Engineer: The target is the FAD-binding domain of the carbon monoxide dehydrogenase medium chain from Hydrogenophaga pseudoflava: MIPPRFEYHAPKSVGEAVALLGQLGSDAKLLAGGHSLLPMMKLRFAQPEHLIDINRIPELRGIREEGSTVVIGAMTVENDLISSPIVQARLPLLAEAAKLIADPQVRNRGTIGGDIAHGHPGNDHPALSIAVEAHFVLEGPNGRRTVPADGFFLGTYMTLLEENEVMVEIRVPAFAQ

The starting design is a 63-residue minibinder: QRRRRISRRRARRIVKLFVEQVKDAPPERMRRIMEALYRVFRRYGVSKDEFEYLMVEFEREAQ

The two are predicted to dock like this:
Amino acid sequence: MIPPRFEYHAPKSVGEAVALLGQLGSDAKLLAGGHSLLPMMKLRFAQPEHLIDINRIPELRGIREEGSTVVIGAMTVENDLISSPIVQARLPLLAEAAKLIADPQVRNRGTIGGDIAHGHPGNDHPALSIAVEAHFVLEGPNGRRTVPADGFFLGTYMTLLEENEVMVEIRVPAFAQ
Amino acid sequence: QRRRRISRRRARRIVKLFVEQVKDAPPERMRRIMEALYRVFRRYGVSKDEFEYLMVEFEREAQ
């Protein structure tokens, strides 16, 4: 099976990704995480003219502490959440809930940012992000904004994330111990 | 899609941690956060009655 024709872009920064989204408009899609979009393109369910691959943008990765906040890059996968010493020590609620979500029956390795941005009713991360009082950092053409998870999800596949924005990180208040 | 039921041990651990995290939250904030946690638990086979029972149990232990 021959995949559909498209142009591939691999920006090296979030700023470059945002610029491409603005330049290419509705003809572009972000490619995050694994391989699920490519099989759908082969079946012609999704036919973007441009793919913007954010998998290699370093600033979207990693888990770090900033004072009383744990910062989780949007490209973080479930296994990295579960195995993080920072998450285990500072976010015990999230650590235990992530083990629940990473049930062995999960077949695709999505990213936490991708699951939240998608807003699919079958995803657990939207509800979990509200439960842990997370905030999302979004970058668009006019800079970054931070929005609470509470109120971010407007309906099935509808969120406050604009089509020209990239989810950068998820910020979670650390457990006060 | 249906999911595997959460073990009783894991459910209790998560609720205990949740109660400790939110014990000083304002009532309306606590209600919204609690509803969100229940939505996760519901997908893993926990009824509303079971969830509320666990919440009461660990609220007593927290204070």

Where do they meet?

Analyst: Binder helix 1 lies along target Pro92, Leu93, Glu96 and Phe175. Helix 2 covers the target's nonpolar Ala127, Leu128, Ile130 and Ala131, and its arginines pair with nearby Asp124, Glu133 and Asp150. All structures and outcomes here are computed predictions, not measurements.

Engineer: In the binder's opening loop, Arg3 bonds to target Gly122 and Asp124, and Ile6 touches Leu100. What about Arg3 to Lys with Ile6 to Val?

Analyst: Predicted affinity rises, and both are kept. Lys3 has no stable partner, while Val6 and now binder Phe41 touch Leu100. These contacts don't clearly explain the gain, and neither substitution can be credited alone.

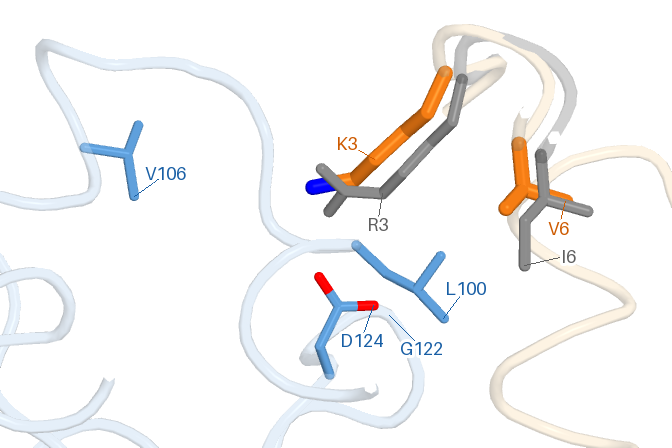
Arg3 to Lys and Ile6 to Val, with old side chains gray, new ones orange, and target Leu100, Val106, Gly122 and Asp124 blue. In every panel, a dashed line is a polar contact in that particular model; only those that persist from model to model count as bonds in the text.

Engineer: Gln21 in helix 1 rests against target Phe175. What does Gln21 to Asp do?

Analyst: This mutant is predicted to bind far worse. It cannot be placed reliably on the target, so its contacts offer no explanation.

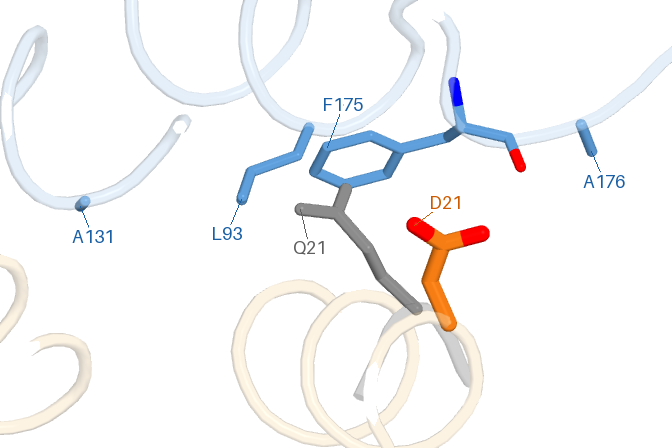
Gln21 to Asp, with target Leu93, Ala131, Phe175 and Ala176.

Engineer: And Ile33 to Arg, in helix 2? The isoleucine touches target Ala131 and Glu133.

Analyst: That is expected to help, and it joins the best design so far. Arg33 keeps those contacts, adding a salt bridge to Glu133 and a hydrogen bond to the Ala131 backbone. Its long stem and charged tip probably suit this border between nonpolar and acidic surface.

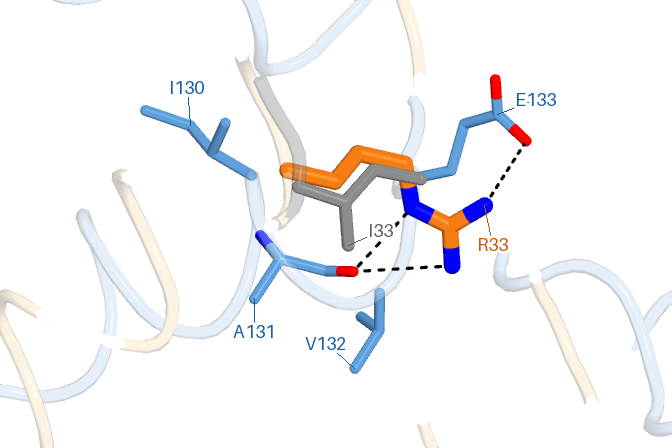
Ile33 to Arg, with target Ile130, Ala131, Val132 and Glu133.

Engineer: What about Lys3 to Arg with Ala36 to Met? Lys3 is unpaired, and Ala36 in helix 2 sits against target Ile130 and Ala131.

Analyst: Predicted affinity falls. Arg3 regains its original bonds, and Met36 reaches target Ala127, which binder Val40 loses. Methionine may crowd the helix, though its effect isn't isolated.

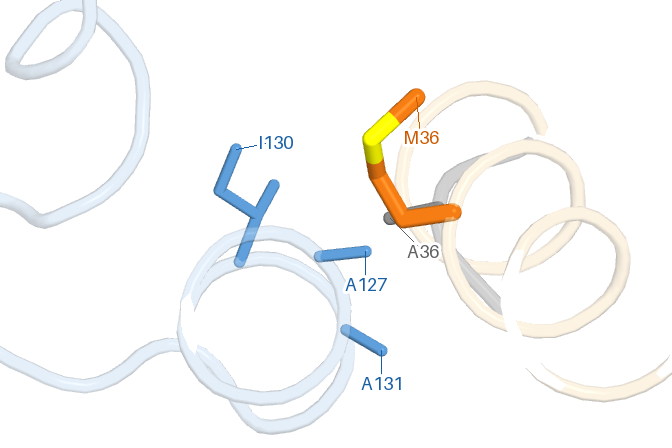
Ala36 to Met, with target Ala127, Ile130 and Ala131.

Engineer: Suppose Gln21 to Phe comes with Ala36 to Leu. Gln21 now touches target Leu93 and Phe175, and Ala36 still meets Ile130 and Ala131.

Analyst: Predicted binding is much worse, and no dependable arrangement emerges. Added bulk at either position could be responsible.

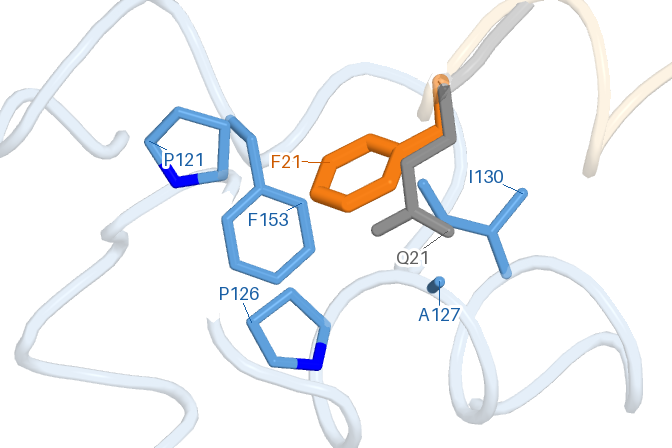
Gln21 to Phe, with the old binder overlaid on the new pose and target Pro121, Pro126, Ala127, Ile130 and Phe153.

Engineer: Glu20 in helix 1 also leans on target Phe175. How does Glu20 to Val fare?

Analyst: Predicted affinity is about the same, so Glu20 stays. Valine touches Phe175 too, suggesting that this contact needs no charge.

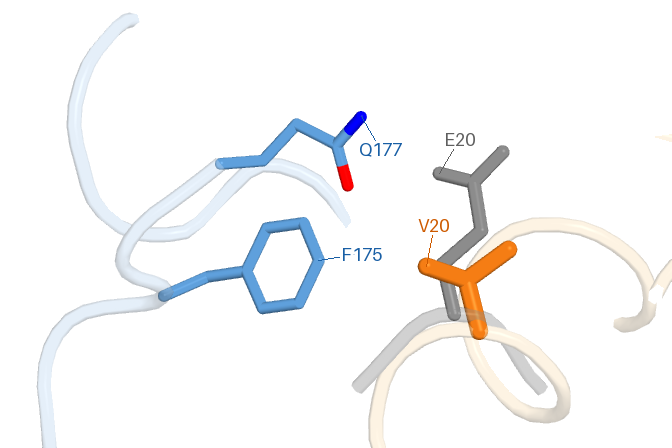
Glu20 to Val, with target Phe175 and Gln177.

Engineer: And Leu17 to Lys, where helix 1 meets target Pro92, Leu93 and Glu96?

Analyst: It is expected to hurt, with some doubt. Lysine reaches the same residues, but its charge may suit the nonpolar Pro92 and Leu93 poorly, even with Glu96 nearby.

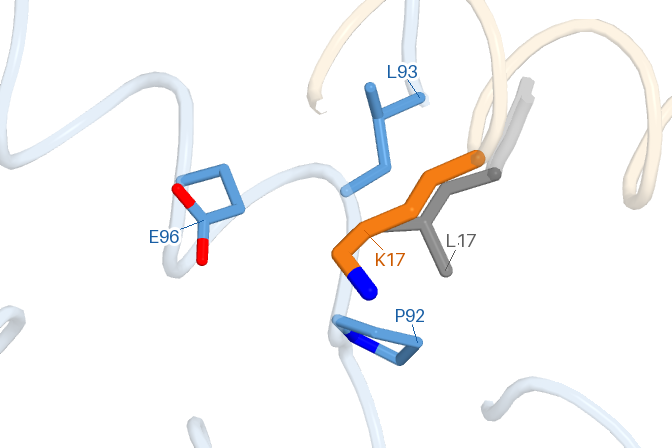
Leu17 to Lys, with target Pro92, Leu93 and Glu96.

Engineer: Tyr44 in helix 2 lies against target Leu100 and Asp124, hydrogen bonding to the former's backbone and to the aspartate. What happens with Tyr44 to Leu?

Analyst: The mutant is predicted to bind worse. Leucine still touches Leu100 but loses Asp124 and the hydrogen bonds, and binder Phe41 leaves Leu100. The site likely favors tyrosine's reach and hydroxyl.

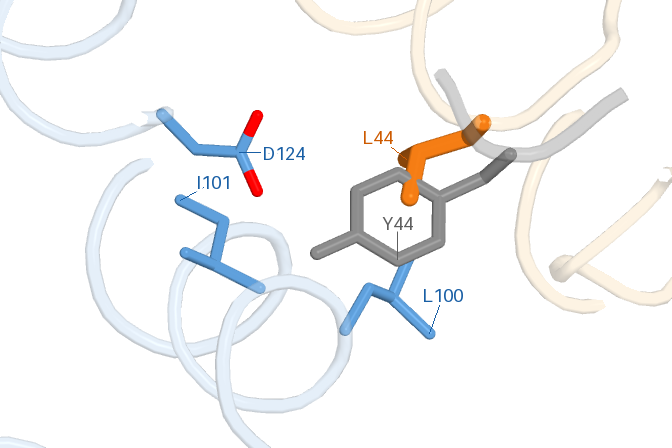
Tyr44 to Leu, with target Leu100, Ile101 and Asp124.

Engineer: What about Lys3 to Arg with Ala62 to Leu, in helix 3? Neither old residue holds on to the target.

Analyst: Predicted affinity probably falls. Neither new residue finds a lasting partner, so the cause is unclear.

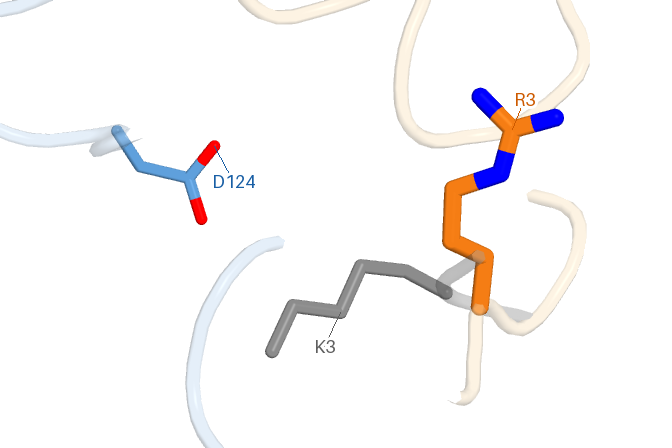
Lys3 to Arg, with target Asp124.

Engineer: Val6 in the loop touches target Leu100. How about Val6 to Glu?

Analyst: Predicted binding hardly changes, and Val6 stays. Glu6 lets go of Leu100, while binder Lys3 pairs with target Asp103. The loop may be flexible enough to compensate.

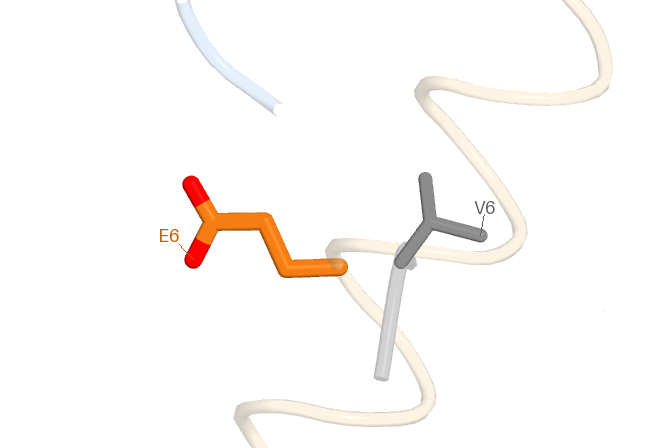
Val6 to Glu, with the old binder overlaid on the new pose and no target residue near enough to draw.

Engineer: And Arg4 to His with Ala62 to Leu? Arg4 in the loop grazes target Leu100 and Ala102, and Ala62 has no regular contact.

Analyst: Predicted affinity stays roughly level, so neither is kept. His4 hydrogen bonds to the Leu100 backbone, apparently to little net effect, and Leu62 remains unengaged.

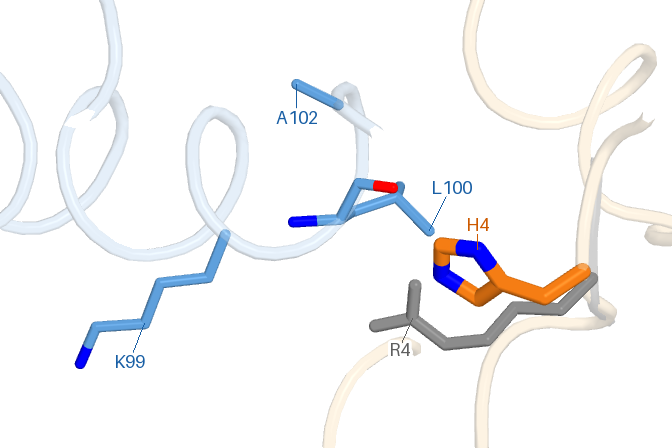
Arg4 to His, with target Lys99, Leu100 and Ala102.

Engineer: Leu37 in helix 2 just brushes target Ala131. What does Leu37 to Trp do?

Analyst: It is expected to hurt. Tryptophan reaches target Leu93, Ala97, Leu128, Ala131 and Val132 and bonds to the Ala131 backbone. However, binder Arg33 loses Ala131, and Arg32 loses its salt bridge to target Asp150. The large ring seems to displace more useful contacts than it makes.

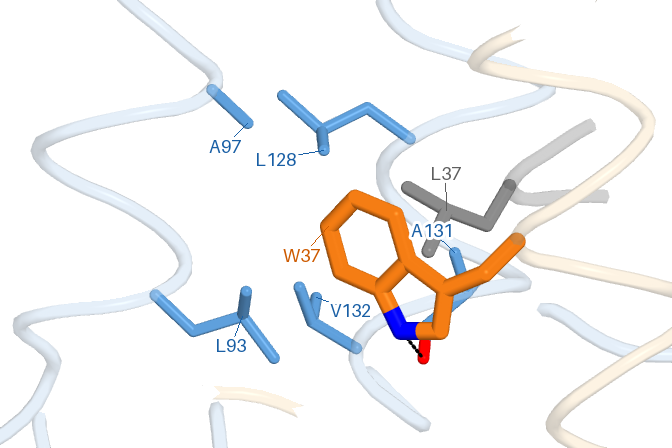
Leu37 to Trp, with target Leu93, Ala97, Leu128, Ala131 and Val132.

Engineer: What about Gln21 to Asp on the best design so far, where Gln21 touches target Leu93 and Phe175?

Analyst: Here it is predicted to bind better, and it is kept. Asp21 retains Phe175 and hydrogen bonds to the backbone of target Ala176, while binder Leu17 also reaches Phe175. Only Arg33 separates this mutant from the earlier Asp21 one, so Arg33 may steady the binder enough for the new bond to form.

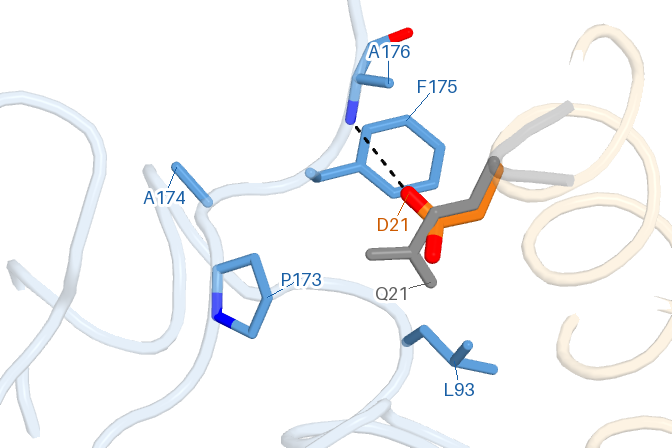
Gln21 to Asp, with target Leu93, Pro173, Ala174, Phe175 and Ala176.

Engineer: And Arg2 to Ile with Arg4 to His? In the loop, Arg2 has no consistent partner, and Arg4 skims target Asp103.

Analyst: Predicted affinity falls slightly. Ile2 stays unengaged and His4 bonds to the backbone of target Leu100, but binder Arg10 loses its salt bridge to target Glu96. That loss may matter, though it can't be assigned to either substitution.

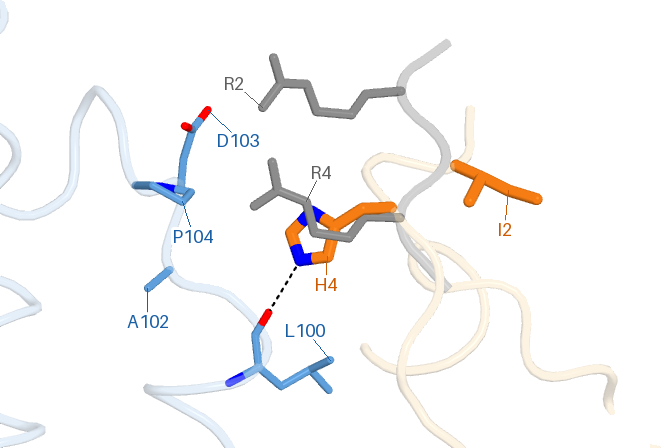
Arg4 to His and Arg2 to Ile, with target Leu100, Ala102, Asp103 and Pro104.

Engineer: Which design comes out best?

Analyst: The one carrying Arg3 to Lys, Ile6 to Val, Gln21 to Asp and Ile33 to Arg. It is predicted to bind far better than the start, with moderate confidence in its interface. Its sequence is: QRKRRVSRRRARRIVKLFVEDVKDAPPERMRRRMEALYRVFRRYGVSKDEFEYLMVEFEREAQ

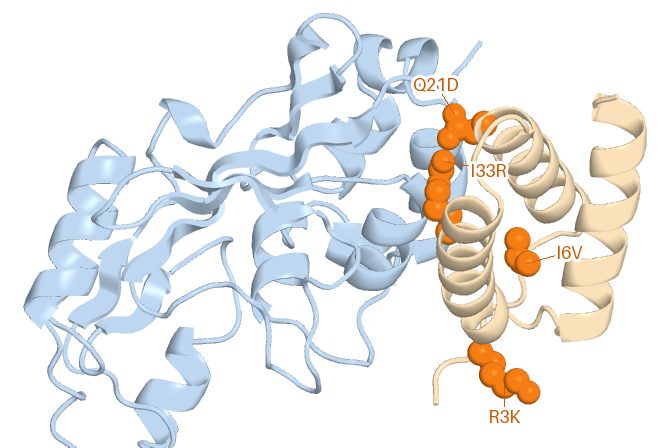
The final complex, with the target pale blue, the binder pale orange and the changed side chains as orange spheres.

Engineer: So what does this target want from a binder?

Analyst: The predictions favor a nonpolar center edged with polar bonds. On helix 1, Ile14, Leu17 and Phe18 cover the target around Leu93 and Ala97, while Arg10 and Arg13 pair with target Glu96. On helix 2, compact Ala36 and Val40 meet the target around Ala127, and arginines at 29, 32, 33 and 43 engage the surrounding acids. The clearest preferences are arginine at 33, tyrosine at 44 and aspartate at 21, the last only alongside Arg33.

Binder positions 6 and 20 appear tolerant. The predictions argue against tryptophan at 37, leucine at 44 and probably lysine at 17. Larger residues at 36 are suspect too, although they appear only in paired substitutions.